Designing a minibinder against ribonuclease VapC

A tryptophan that meets both helices of the starting binder is the landmark of this site on VapC, a bacterial ribonuclease. It sits in a largely helical, hydrophobic surface edged with charged residues. Every structure here is modelled, and every verdict on binding is a prediction drawn from those models, with nothing measured.

Target sequence: MTVGGYLLDTNIVSELRRKRPEPKLLQWFEAVDDDQLYLSVLTTGEIRRGISRVKDPEKQKELSDWLEITLLPWLGSHLLSVDRHVADVWGNLCGIADRPLPTIDSLLAATAMAHHLALVTRNTSDFQFPELPIINPWDSNLR

Starting binder, 71 residues with two helices joined by a loop: EEDETDEEREEEKEELRRKIRLAFVKLIAAAFSFFTNFDDDDEYFNRFMRELNESLDEYNDLRREYAERFA

Structure prediction before any mutation:
């Protein structure tokens, strides 16, 4: 089973911010080329939410400009949208589930499935879907 | 014997690729460090912007070096 790359969930990003991130996570990133890494628009949406909470208008503008002029163009095609194809996959995923799924997590799963990516997350139990490869760098040896 | 061997060149290439991967991780961490809790403190803001720009510059510099040496 071959995947076309890796979609990072939000908690991976949170761990990367720590002063001393988990060594297994860093080891995993050392083994994976940056051109195989993808992010969801839902993750950059979290950045926008943080910017919207900034009270100082000049700081808010500087962060907004950085997001729009620097980060989004830098990500390019590695920033994946929730488009009609992802929405169709998501709708099916939710329809066959035997319980309501958390919305953000299920959209991330659907994005990975639609693009044939593995989802990289610490919370493997939250993403137990038959057609979704899951990588938990905390518990995995690379292959 | 003054010339770089094929093996030494491949080792340098892989080492530079490792630096690029780590710089990418550092840039991602800097780019998304903000989303959990932003403190509107000037010191935090200035450090955040500095880390972000330095991480971007480091990544871009390493990619440029890679293209120039190993394209």
């Amino acid at each position: 089973m071959t995947v076309g790359g890796y979609l990072l969930d939000t908690n991976i990003v949170s761990e990367l911010r720590r002063k001393r991130p988990e060594p297994k996570l860093l080891q995993w990133f050392e083994a994976v080329d940056d051109d195989q890494l993808y992010l969801s628009v839902l993750t950059t949406g979290e950045i926008r939410r943080g910017i919207s909470r900034v009270k100082d208008p000049e700081k808010q503008k500087e962060l907004s400009d950085w997001l729009e002029i620097t980060l989004l163009p830098w990500l390019g095609s590695h920033l994946l949208s929730v488009d009609r194809h992802v929405a169709d996959v998501w709708g099916n995923l939710c329809g066959i589930a035997d319980r309501p799924l958390p919305t953000i997590d299920s959209l991330l799963a659907a994005t990975a499935m639609a693009h044939h990516l593995a989802l990289v997350t610490r919370n493997t139990s939250d993403f137990q879907f038959p057609e979704l490869p899951i990588i938990n760098p905390w518990d995995s040896n690379l292959r | 014997e003054e010339d770089e061997t094929d093996e030494e060149r491949e080792e340098e290439k892989e080492e530079l690729r490792r630096k690029i991967r780590l710089a990418f991780v550092k840039l991602i961490a800097a780019a998304f460090s903000f989303f959990t809790n932003f403190d509107d403190d000037d010191e935090y803001f200035n450090r955040f912007m500095r880390e972000l720009n330095e991480s971007l510059d480091e990544y871009n510099d390493l990619r440029r070096e890679y293209a120039e040496r190993f394209a």

Each mutant is built on the incumbent, the best design so far, and compared with it. The first carries F45Q and L56H in helix 2, and predicted affinity is far lower. Binder Phe45 originally lies against target Lys59, Glu62 and Leu63, and binder Leu56 against target Thr70 and Trp74. Polar replacements probably weaken this packing, but the mutant cannot be placed reliably, so its contacts are unknown.

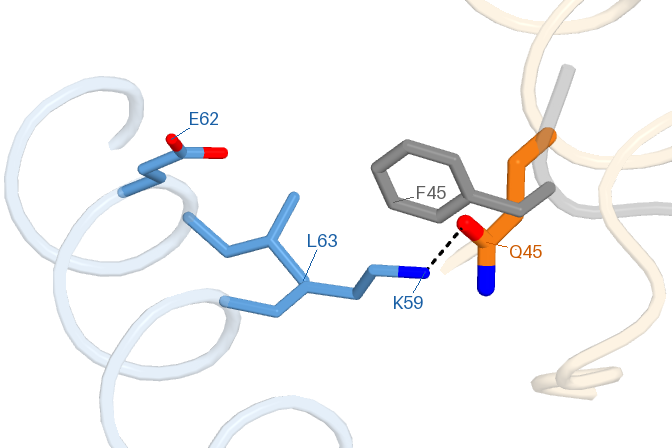
F45Q beside target Lys59, Glu62 and Leu63, with the old side chain gray, the new one orange and target residues blue. These views use one predicted model apiece and draw its polar contacts as dashes; a bond that most other predictions lack is treated as absent in the text.

D42E, in helix 2, is expected to hurt. Both acids form a salt bridge with target Lys59, but the longer glutamate also approaches target Asp56, so repulsion may contribute. The starting design remains the incumbent.

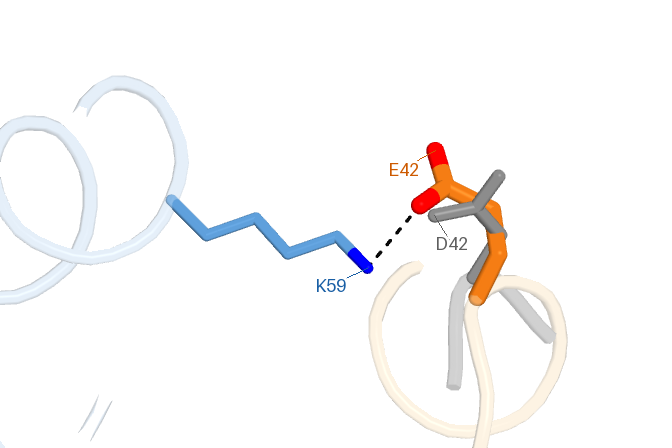
D42E beside target Lys59.

The loop mutation T36D gives a predicted gain and is carried forward. Threonine hydrogen-bonds to target Arg17, whereas the aspartate has no consistent partner in this model. An acid near arginine is chemically reasonable, but the contacts do not explain the gain.

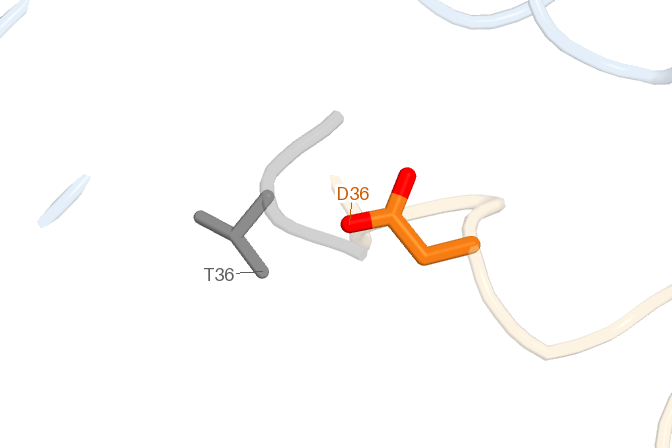
T36D, with the old binder laid onto the new pose.

Together, F45M and L52V in helix 2 leave predicted affinity about level and are not kept. Methionine meets target Lys59, Glu62 and Leu63 as phenylalanine does, and valine retains leucine's contact with target Trp66. These positions seem to accept other nonpolar side chains.

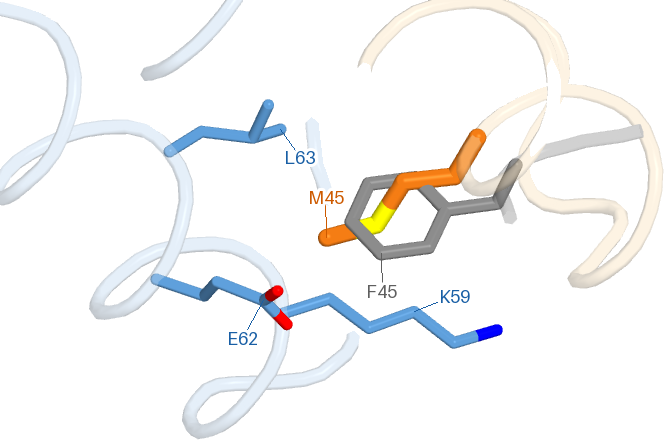
F45M with target Lys59, Glu62 and Leu63.

A31D with F34Y, in helix 1, brings a predicted loss, and both are dropped. Binder Ala31 rests against target Trp66 and Leu71, while aspartate only grazes target Arg17. Binder Phe34 touches that arginine in the incumbent, but tyrosine finds no stable contact. Polar groups may be costly to bury here, though the two effects cannot be separated.

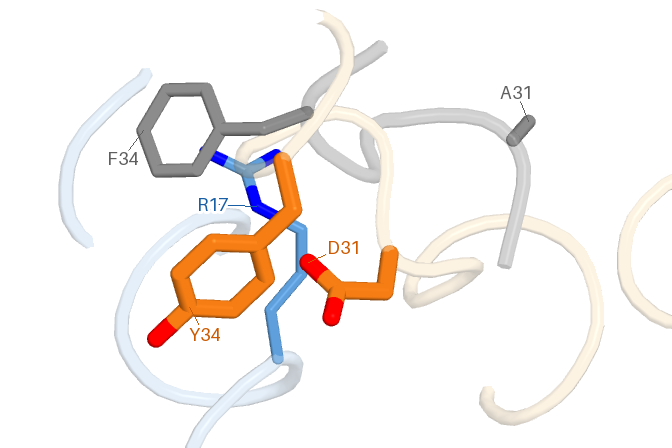
A31D and F34Y near target Arg17, with the old binder laid onto the new pose.

F34M alone is expected to help, and this mutant becomes the incumbent. In place of the ring's contact with target Arg17, methionine settles among target Ile47, Ile51, Leu63 and Trp66. A flexible nonpolar chain probably fits this cluster better than either aromatic ring. Binder Asp36 also gains a salt bridge with target Arg17.

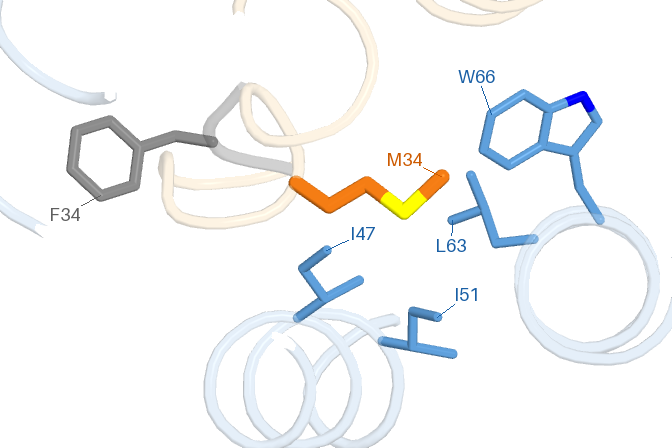
F34M among target Ile47, Ile51, Leu63 and Trp66, with the old binder laid onto the new pose.

R9Y, early in helix 1, makes no appreciable difference to the prediction and is set aside. Neither side chain has a lasting contact with the target.

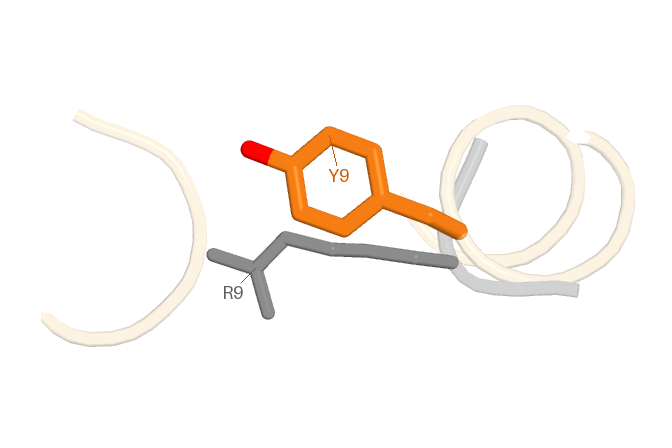
R9Y on the binder.

With V25A and F35A in helix 1, predicted affinity is higher, and both are kept. Binder Ala25 preserves valine's contacts with target Leu16 and Phe29. Binder Phe35 presses on target Glu46 and Ile47, which alanine only brushes. Elsewhere, binder Arg18, Arg21 and Phe32 gain contacts with target Glu30, Ala31 and Thr10, respectively. Less bulk may let the helix seat better, but neither mutation can be credited alone.

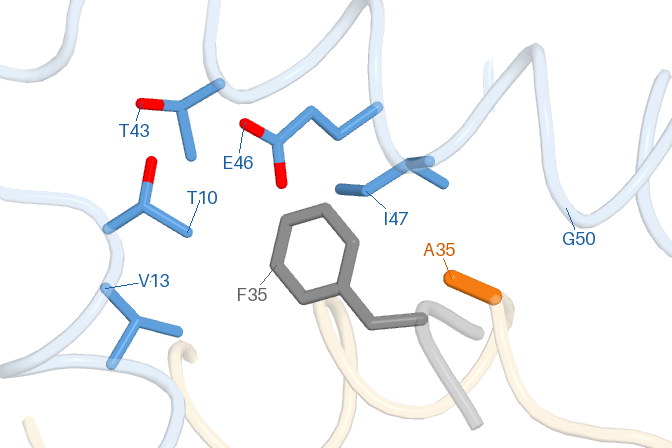
F35A with target Thr10, Val13, Thr43, Glu46, Ile47 and Gly50.

I28L, in helix 1, is predicted to be neutral, so the incumbent stands. Isoleucine nestles against target Val13, Leu39 and Trp74, while leucine lightly touches target Leu8, Val13, Phe29 and Leu39. This hydrophobic patch appears to tolerate a change in branching.

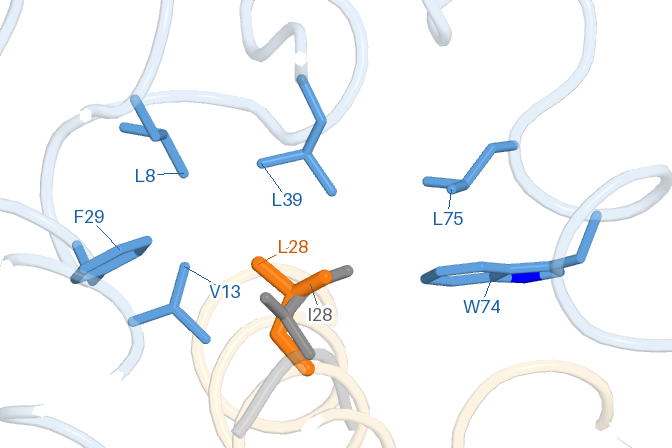
I28L among target Leu8, Val13, Phe29, Leu39, Trp74 and Leu75.

Predicted affinity holds steady with N53D in helix 2, which is not adopted. Both side chains hydrogen-bond to target Trp66, presumably because either can offer an oxygen to the indole NH.

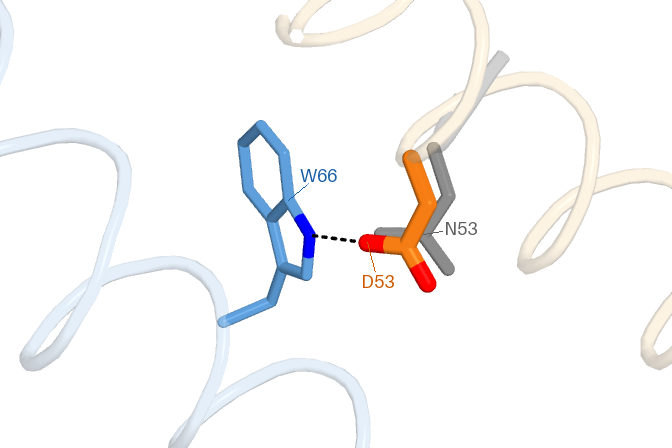
N53D beside target Trp66.

Pairing I28M with the loop mutation D41N yields neither a predicted gain nor a loss, and the incumbent stays. Methionine keeps the contact with target Trp74 but gives up target Val13 and Leu39, again suggesting latitude in shape. Binder residue 41 only skims target Lys59, as acid or amide.

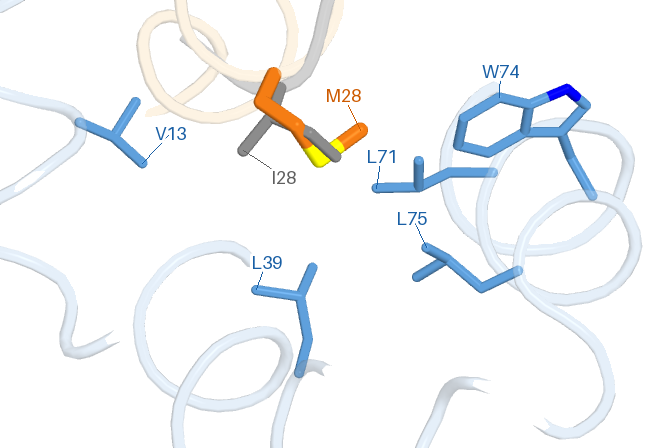
I28M with target Val13, Leu39, Leu71, Trp74 and Leu75.

A35V, at the end of helix 1, is expected to change little and is passed over. Valine makes fuller contact than alanine with target Ile47 and Gly50, a reminder that added contact need not raise predicted affinity.

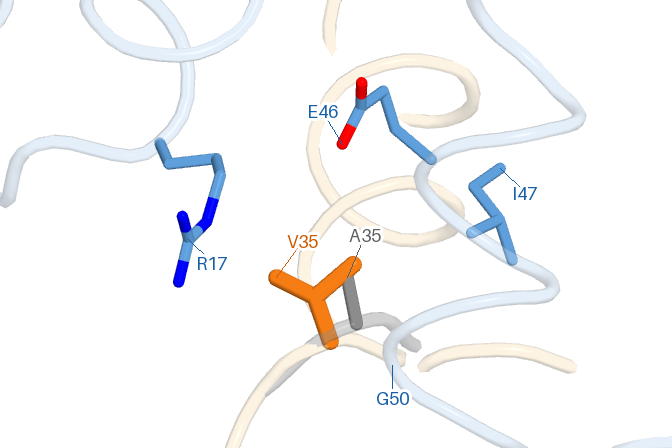
A35V near target Arg17, Glu46, Ile47 and Gly50.

R17N and M34Y, both in helix 1, produce a large predicted loss and are discarded. The salt bridge from binder Arg17 to target Asp33 disappears, as does the packing of binder Met34 against target Ile47, Leu63, Trp66 and Leu67. Neither replacement engages the target consistently. Tyrosine again seems ill suited to the cluster, although the lost charge pair may also matter.

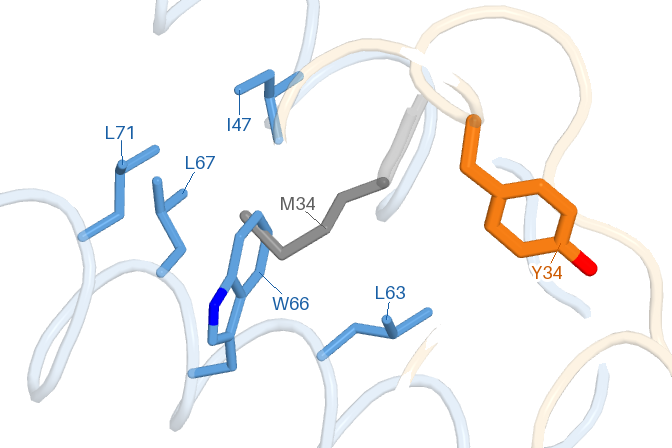
M34Y with target Ile47, Leu63, Trp66, Leu67 and Leu71.

Combining S33G in helix 1 with R63K in helix 2 raises predicted affinity and gives a new incumbent. Glycine trades serine's hydrogen bond to target Arg17 for a glancing contact, and lysine maintains arginine's salt bridge with target Asp34. These contacts do not account for the improvement.

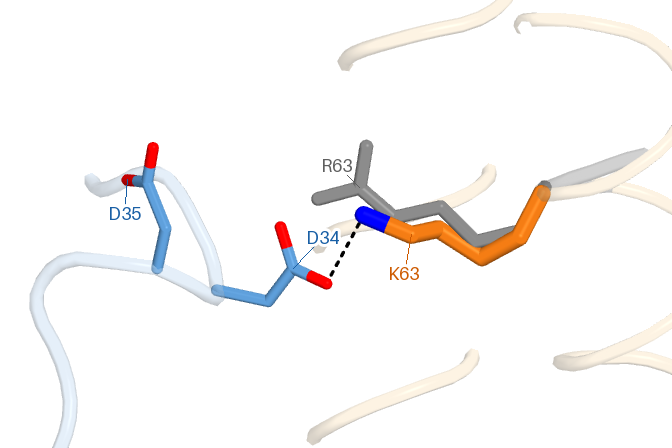
R63K near target Asp34 and Asp35.

F38K in the loop, together with F45M, is expected to hurt badly, and neither is kept. Binder Phe38 covers target Leu63 and makes a backbone hydrogen bond to target Lys59, whereas lysine holds on to nothing. Binder Met45 still reaches target Leu63, along with target Val54, but binder Met34 loses target Trp66 and Leu67. Since F45M is tolerated in an earlier pairing, suspicion falls on the lysine, though no mutant isolates it.

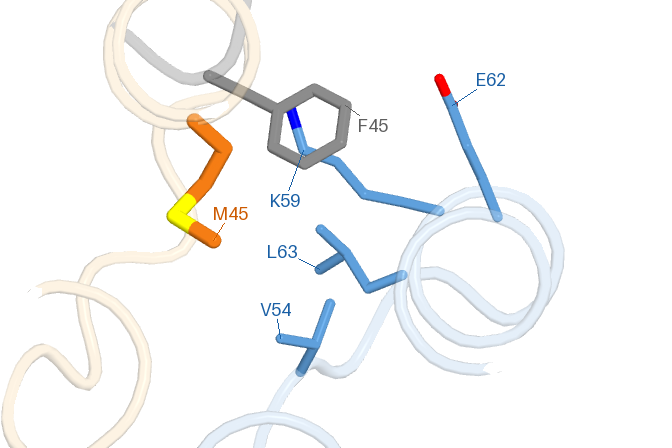
F45M with target Val54, Lys59, Glu62 and Leu63.

For I28L plus F32M in helix 1, the prediction is about the same, leaving the incumbent in place. Binder Phe32 spans target Thr10, Val13, Ser14, Arg17, Thr43, Glu46 and Ile47, of which methionine retains Val13 and Ile47. Binder Leu28 again makes only light contacts. The remaining nonpolar packing apparently suffices.

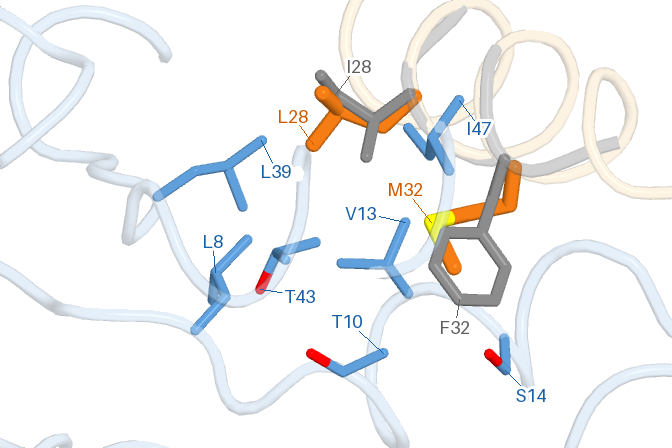
F32M and I28L among target Leu8, Thr10, Val13, Ser14, Leu39, Thr43 and Ile47.

N46R, in helix 2, has no clear predicted effect and is left out. Neither asparagine nor arginine settles against the target, so the added charge finds no partner there.

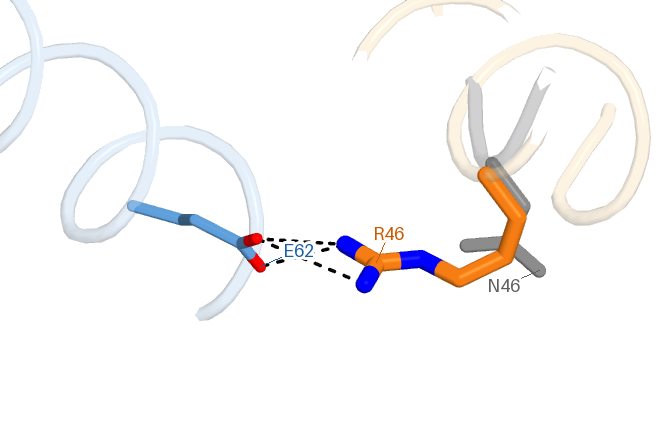
N46R near target Glu62.

On its own, F32M roughly matches the incumbent in predicted affinity and does not replace it. Methionine keeps the ring's contacts with target Thr10, Val13, Thr43 and Ile47 and loses those with target Ser14, Arg17 and Glu46. The less polar part of this patch may be what counts.

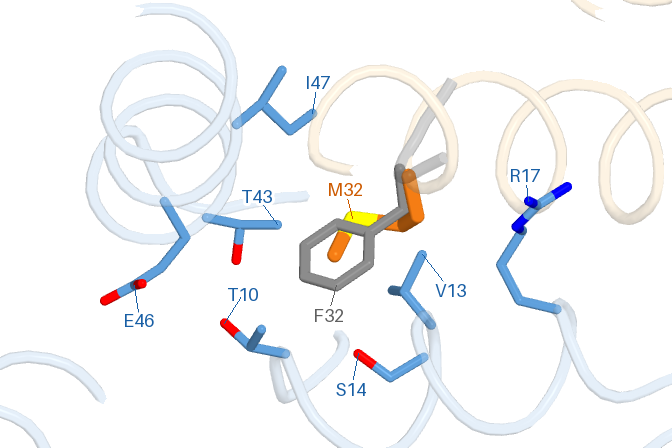
F32M with target Thr10, Val13, Ser14, Arg17, Thr43, Glu46 and Ile47.

The best design carries V25A, S33G, F34M, F35A, T36D and R63K. Its predicted affinity is far higher than that of the starting binder, and its interface is modelled with confidence.

Final sequence: EEDETDEEREEEKEELRRKIRLAFAKLIAAAFGMADNFDDDDEYFNRFMRELNESLDEYNDLKREYAERFA

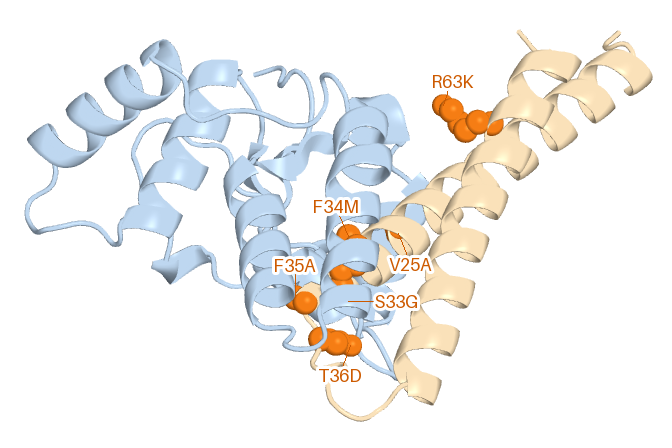
The final complex, with the target pale blue, the binder pale orange and the side chains that differ from the start as orange spheres.

The predictions favor a nonpolar binder face in which fit matters more than bulk. Methionine is the preferred residue of those tried at binder position 34, reaching target Ile47, Ile51, Leu63, Trp66 and Leu67. Binder positions 28 and 32, near target Val13, accept more than one hydrophobic shape, and small side chains suit 25 and 35, judged as a pair. Binder Phe38 and Phe45 cover target Leu63, while binder Phe24, Leu27, Leu56 and Tyr59 surround target Trp74.

Around that face, the favored design pairs binder Arg17 and Arg21 with target Asp33, binder Lys63 with target Asp34, binder Asp36 with target Arg17, and binder Asp42 with target Lys59. The predictions argue against lengthening binder Asp42 to glutamate. On the less certain evidence of paired mutations, they also disfavor tyrosine at binder position 34, removal of the charge at 17, and polar or charged side chains at 31, 38, 45 and 56.